# A nanobody against a bacterial YbbR-like domain

The target, a bacterial YbbR-like domain-containing protein: MRVQTNDPDQPVTQIFVTANVLADIEVTPSLLRFGKDLSFAQVTVKSYVDAPVELREIRTDPHLKATVSAQAIPAHGEVVVSAELIKEKIPEFVKGHVGGLVEITTNLESMPTIHIPIWAQKP

The starting nanobody: DVQLVESGGGLVQAGGSLGLSCAASGTIYTLNIRGWYRQAPGKQREMVATSFKGEPPDYADSAKGRFTISRDNAKNTVYLQMNSLKPEDTAVYYCNYYDFRSFRDSGEYWGQGTQVTVSS

Co-folded model of the target and the binder:
Amino acid sequence: MRVQTNDPDQPVTQIFVTANVLADIEVTPSLLRFGKDLSFAQVTVKSYVDAPVELREIRTDPHLKATVSAQAIPAHGEVVVSAELIKEKIPEFVKGHVGGLVEITTNLESMPTIHIPIWAQKP
Amino acid sequence: DVQLVESGGGLVQAGGSLGLSCAASGTIYTLNIRGWYRQAPGKQREMVATSFKGEPPDYADSAKGRFTISRDNAKNTVYLQMNSLKPEDTAVYYCNYYDFRSFRDSGEYWGQGTQVTVSS
Repeated sequence: MRVQTNDPDQPVTQIFVTANVLADIEVTPSLLRFGKDLSFAQVTVKSYVDAPVELREIRTDPHLKATVSAQAIPAHGEVVVSAELIKEKIPEFVKGHVGGLVEITTNLESMPTIHIPIWAQKP
Repeated sequence: DVQLVESGGGLVQAGGSLGLSCAASGTIYTLNIRGWYRQAPGKQREMVATSFKGEPPDYADSAKGRFTISRDNAKNTVYLQMNSLKPEDTAVYYCNYYDFRSFRDSGEYWGQGTQVTVSS
């Protein structure tokens, strides 16, 4: 499936099953990046939709715990998504980093699921 | 599937420069993290540099000011320019791609490694 972007500086790209973030939902920064203490990370999720966007189910990998600041994103508003690492559930690493995913289902047809990756560099 | 091809390693005199590259084949989502790691004999593998799409990269303290990570998303490639090389930089250098796909499946890929040797 191919998605046309509306950014004049971005040519047509081939994207599978992914909605254009600039059109409806923007996550800033694009991932939950944990600092050296591995305690806490957050992102802002902004909606450009003219109606509230309902946030239904939060799904995470086992080593993650996530919360949202509200159960809906107001029209042209924003919410904060916060994440914590559950340190006793972090897999043993020889690679020096921790990845994972926070997924939030919505009522928005153009983006029924918001995917927010996480990244932590093992100290 | 995705395979990583590293190149650019070799032997260089202290104070010299090397450029490493790592190209990925296959389909990768646009949200991916690319990095360079290294492992010296008898030591643990350590991060050298990590590239994020649209955000500033991270560098290990030992690399700051001397190494520069960059990426070419159209070619699915990550680069590491290493300047002012020291004998302590001698290691096998590995590239890493971390590709977010779905709730339960994260694509993590490692190269085979390329030897960098810095002679005094």

The binder lies across a face of target strands bearing His97, Pro117, Trp119 and Gln121. Its CDR2 reaches the target loop around Arg33, while CDR3 extends toward Arg59 and Thr60. Numbering runs sequentially along each chain, without an antibody scheme, and mutations always refer to the binder. All structures and changes in binding here are computed, with none measured in the lab.

## CDR3 and its neighbours

The first candidate is Ser102Trp/Arg104Tyr. The original residues only graze target Leu101 and Asp61, respectively. Predicted affinity decreases, and the starting design stays. The variant cannot be placed reliably on the target; two bulky rings may be more than this part of CDR3 accommodates.

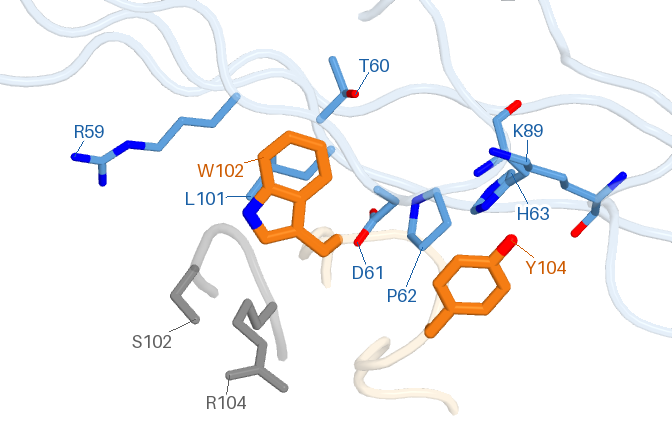
Ser102Trp/Arg104Tyr laid onto the earlier pose near target Asp61 and Leu101, with old side chains gray, new ones orange and target residues blue. Each close-up shows one of several predicted models, with close polar atoms joined by dashes; the text follows the consensus of the predictions, so the two can differ.

Pro56Met/Phe100Asn changes a CDR2 proline whose backbone hydrogen-bonds to target Arg33 and a CDR3 ring resting on target Pro117. The pair is dropped because predicted affinity decreases. No dependable pose emerges. Losing either the proline's stiffness or the ring's nonpolar surface could be responsible.

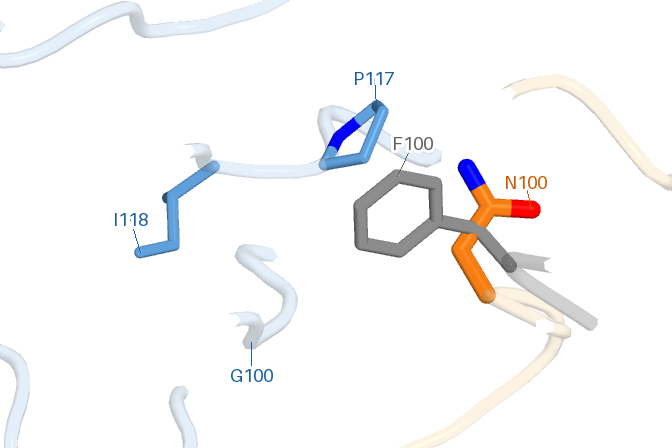
Phe100Asn beside target Gly100, Pro117 and Ile118.

Phe103Asp replaces a ring lying against target Arg59, Thr60 and Glu103. Predicted affinity is about the same, so the starting design is retained. The aspartate finds no lasting partner, and the binder shifts, bringing its Phe52 onto target Pro117 and away from Arg33 and Trp119. The ring at 103 appears dispensable, perhaps because other contacts compensate.

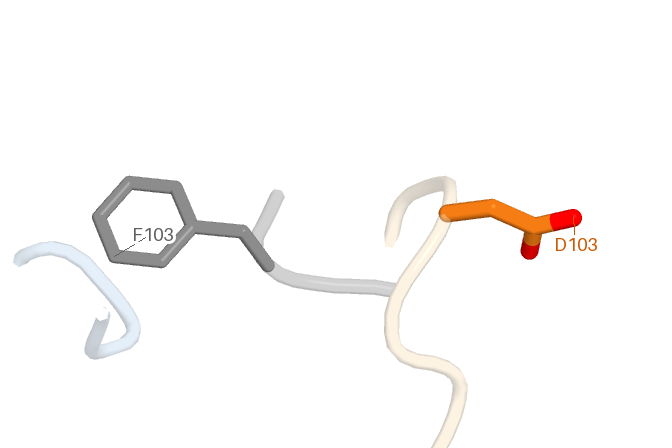
Phe103Asp, with the old binder laid onto the new pose and no target residue close enough to draw.

## CDR2 and the Arg33 loop

In Phe52His/Lys53Ser, the original phenylalanine nestles against target Leu31, Arg33 and Trp119, while the lysine just brushes target Ser30. Predicted affinity decreases, and neither mutation is kept. The pose becomes uncertain. A more polar ring may suit this largely nonpolar patch poorly, though the serine could also contribute.

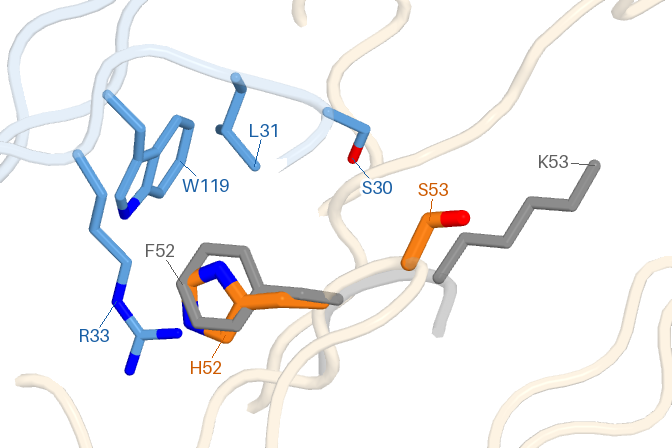
Phe52His/Lys53Ser laid onto the earlier pose beside target Ser30, Leu31, Arg33 and Trp119.

Ile33Phe/Phe52Gln alters the same phenylalanine along with a CDR1 isoleucine that also touches target Trp119. Here too predicted affinity decreases, leaving the starting design in place. With no trustworthy pose, crowding at 33 and lost nonpolar packing at 52 are both plausible explanations.

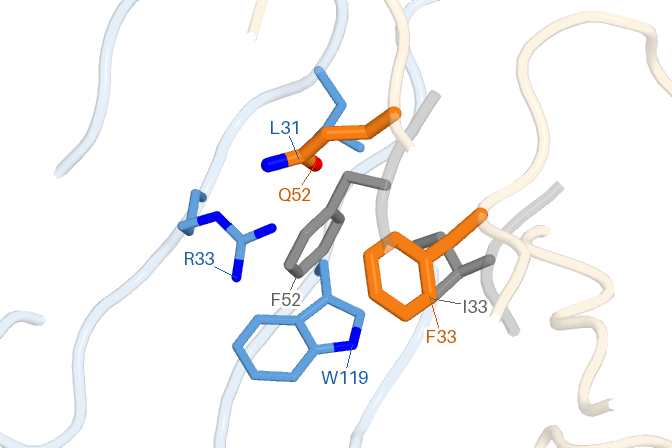
Ile33Phe/Phe52Gln near target Leu31, Arg33 and Trp119.

Glu55Asp shortens a side chain that forms a salt bridge with target Arg33 and a hydrogen bond to the Ser30 backbone. Predicted affinity holds roughly steady, and the mutation is not adopted. In a shifted pose, Asp55 gives up the bridge but keeps the backbone bond, adds another to Ser30 and touches target Pro29. That salt bridge seems replaceable.

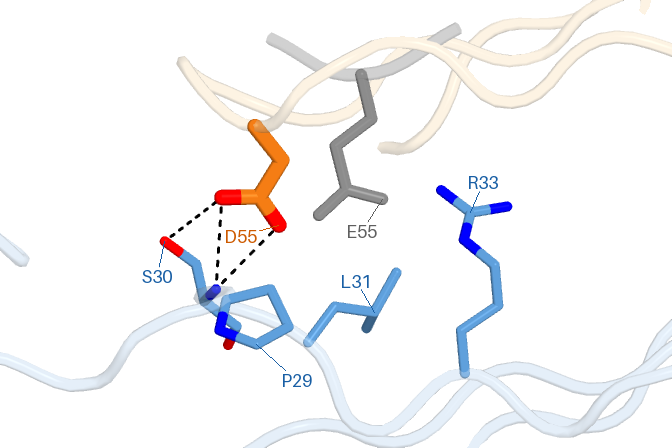
Glu55Asp beside target Pro29, Ser30, Leu31 and Arg33.

## Around the target's charged residues

Arg104Gly removes the long CDR3 side chain that skims target Asp61. Predicted affinity increases, making this the best design so far. The backbone at 104 now hydrogen-bonds to Asp61, and binder Phe103 touches it too. Elsewhere, binder Glu55 loses its bridge to target Arg33, and Phe52 moves from Arg33 and Trp119 toward Ser30. Arginine might seem a natural partner for aspartate, but shedding its bulk probably lets the backbone come closer.

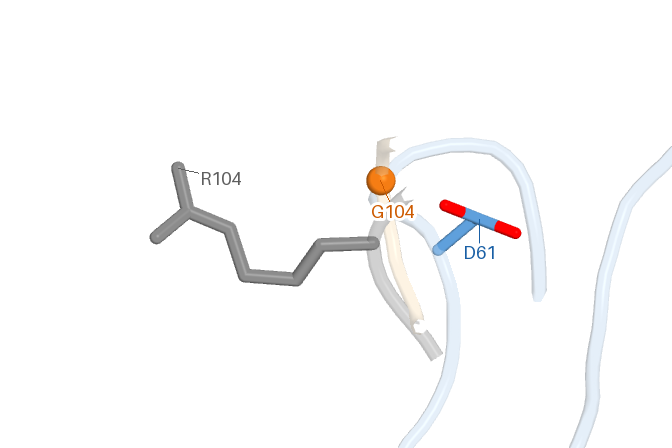
Arg104Gly next to target Asp61.

Thr30Pro/Lys53Ile changes residues in CDR1 and CDR2 that both now lie against target Asp9. Predicted affinity decreases sharply, so the Arg104Gly design stays. No reliable pose is found. Proline may distort CDR1, and isoleucine removes a positive charge near an acid, but their effects cannot be separated.

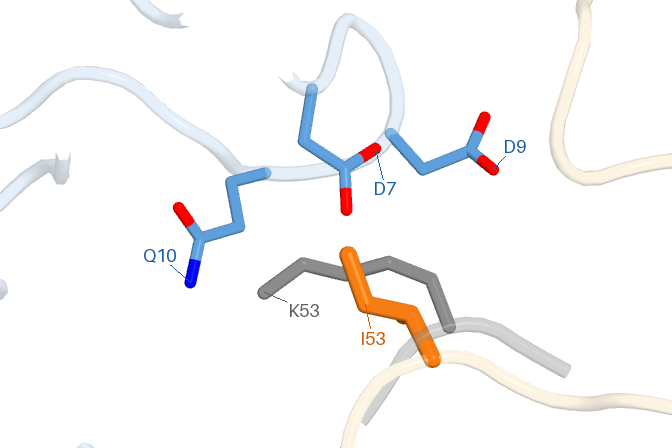
Lys53Ile laid onto the earlier pose near target Asp7, Asp9 and Gln10.

Tyr29Ile/Asp58His replaces a CDR1 tyrosine with no persistent target contact and a CDR2 aspartate salt-bridged to target Arg33. A large decrease in predicted affinity rules the pair out. The model cannot settle on a placement. Losing the charge pair is a likely cause, although the tyrosine may help shape its own loop.

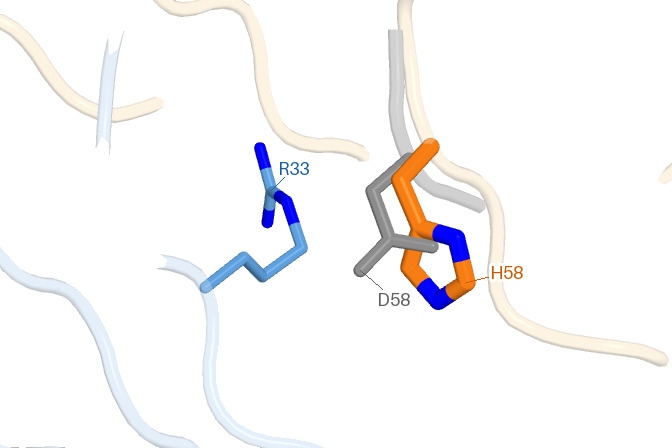
Asp58His laid onto the earlier pose beside target Arg33.

Ser106His/Glu108Asp changes a CDR3 serine with no regular partner and a glutamate hydrogen-bonded to target His97. Predicted affinity increases substantially, and both mutations join Arg104Gly in the best design so far. His106 hydrogen-bonds to target Asp61 and fits against Gly100 and Leu101. The shorter Asp108 keeps the bond to His97 and also lies against it. Histidine plausibly fills unused space with a ring that can both pack and bond, though neither mutation is tested alone.

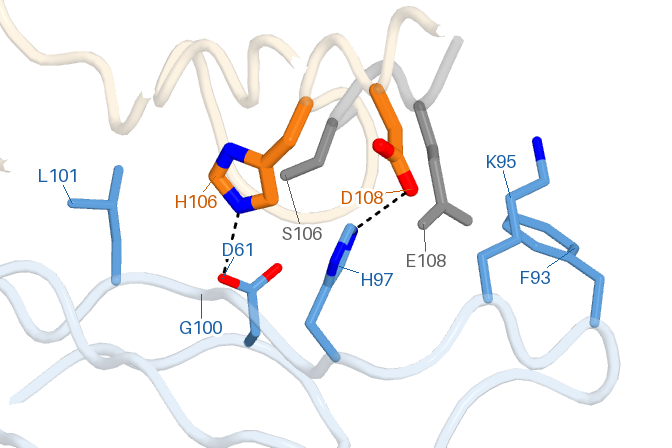
Ser106His/Glu108Asp near target Asp61, His97, Gly100 and Leu101.

## The strand face and its edges

Phe52Val/Arg101Asn replaces the ring now touching target Ser30, Leu31 and Pro117, plus a CDR3 arginine in slight contact with target Leu101. Predicted affinity decreases steeply, and the pair is discarded. The binder shifts: Val52 touches target Arg33 instead, Asn101 grazes target Phe16, and binder Tyr37 loses its hydrogen bond to Gln121. Valine may be too small to span the patch, though Asn101 could share the blame.

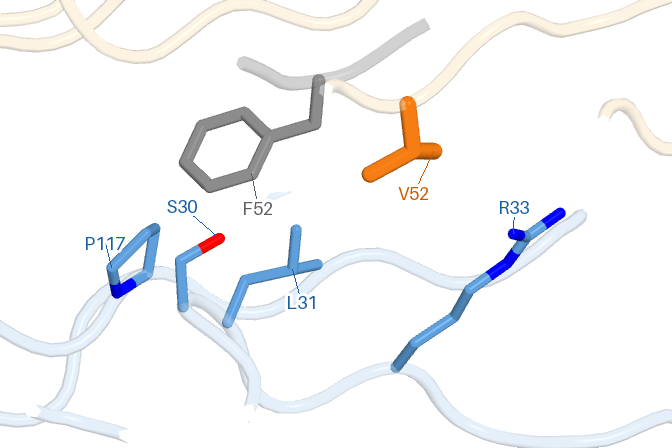
Phe52Val among target Ser30, Leu31, Arg33 and Pro117.

Phe103Pro/His106Arg alters both the ring covering target Arg59, Thr60, Asp61, Leu101 and Glu103 and the histidine bonded to Asp61. Predicted affinity decreases, so the best design so far is unchanged. The pose moves, and neither new residue holds a contact. Despite its positive charge, the long, flexible arginine may be unable to reproduce histidine's fit.

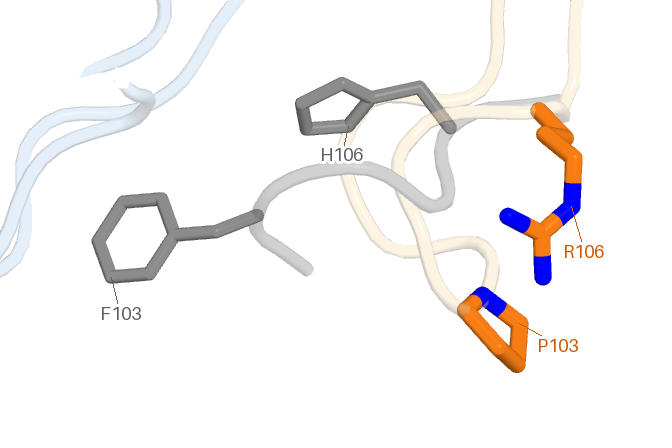
Phe103Pro/His106Arg, with the old binder laid onto the new pose and no target residue near enough to show.

Ser102Trp/Asp108His changes the serine that skims target Leu101 and the aspartate bonded to target His97. The result is a large decrease in predicted affinity, and neither is kept. Trp102 finds no stable partner, while His108 merely brushes target Trp119. Framework contacts disappear too: Tyr37 and Met47 with target Gln121, and Trp110 with His97. Losing the acid may loosen this whole edge, but Trp102 also appeared in an earlier unfavorable pair.

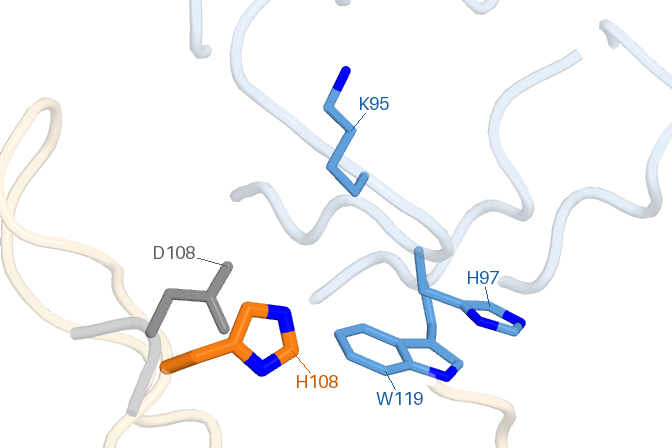
Asp108His near target Lys95, His97 and Trp119.

Arg34Met/Phe103Pro combines replacement of a CDR1 arginine that has no lasting target contact with replacement of the ring over target Arg59 and Thr60. Predicted affinity increases, and both mutations enter the best design so far. Pro103 keeps the ring's partners except target Leu101, while Met34 stays out of contact. The contacts do not explain the gain; proline may stiffen CDR3, or methionine may act indirectly. Since proline is tolerated here, His106Arg becomes the likelier cause of the earlier decrease.

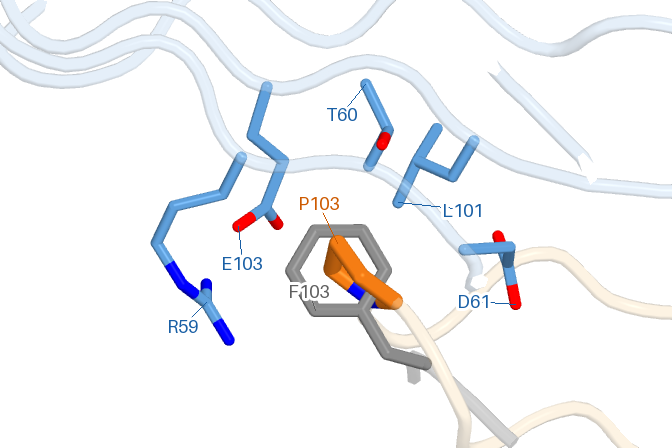
Phe103Pro beside target Arg59, Thr60, Asp61, Leu101 and Glu103.

Gly104Asn adds a side chain where the backbone bonds to target Asp61. Predicted affinity is essentially unchanged, so glycine stays. Asn104 preserves the bond and touches target Pro62, while binder His106 loses contact with Leu101. The backbone bond evidently does not require glycine.

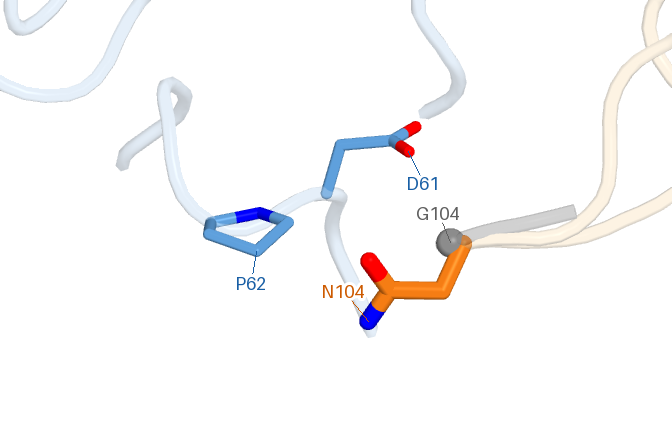
Gly104Asn beside target Asp61 and Pro62.

## What this target wants

The best design overall carries Arg34Met/Phe103Pro/Arg104Gly/Ser106His/Glu108Asp, with a confidently modelled interface and much higher predicted affinity than the start.

Its sequence: DVQLVESGGGLVQAGGSLGLSCAASGTIYTLNIMGWYRQAPGKQREMVATSFKGEPPDYADSAKGRFTISRDNAKNTVYLQMNSLKPEDTAVYYCNYYDFRSPGDHGDYWGQGTQVTVSS

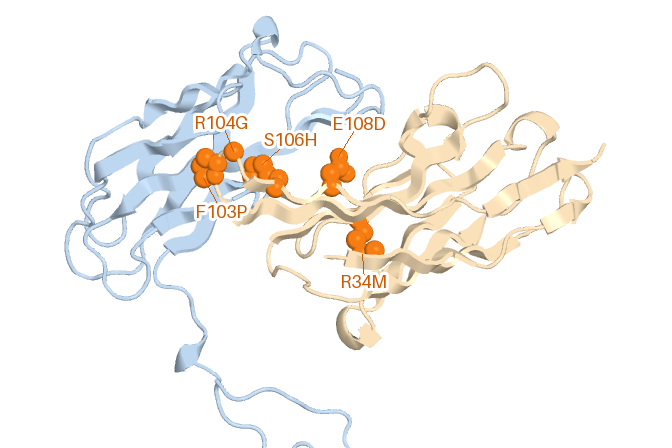
The final complex, with the target pale blue, the binder pale orange and side chains that differ from the start as orange spheres.

The predictions favor nonpolar cover for the strand face. Binder Ile33, Tyr98 and Phe100 meet target Trp119, while Phe52 and Phe100 meet Pro117. Framework residues Tyr37, Met47 and Trp110, never varied here, hold the edge around target His97 and Gln121.

Around that core, the predictions favor acids at binder 58 for target Arg33, at 108 for His97, and at 55, in either length, for Ser30. Target Asp61 is best served by histidine at 106 and a backbone hydrogen bond from a small residue at 104. Position 103 needs no aromatic ring, and proline suits it alongside Met34.

The changes to avoid are smaller or more polar residues at 52, asparagine at 100, bulky rings at 102 and 104, arginine at 106, loss of the acids at 58 or 108, and Thr30Pro/Lys53Ile near target Asp9. All these warnings come from paired mutations, so the blame on any single residue remains an inference.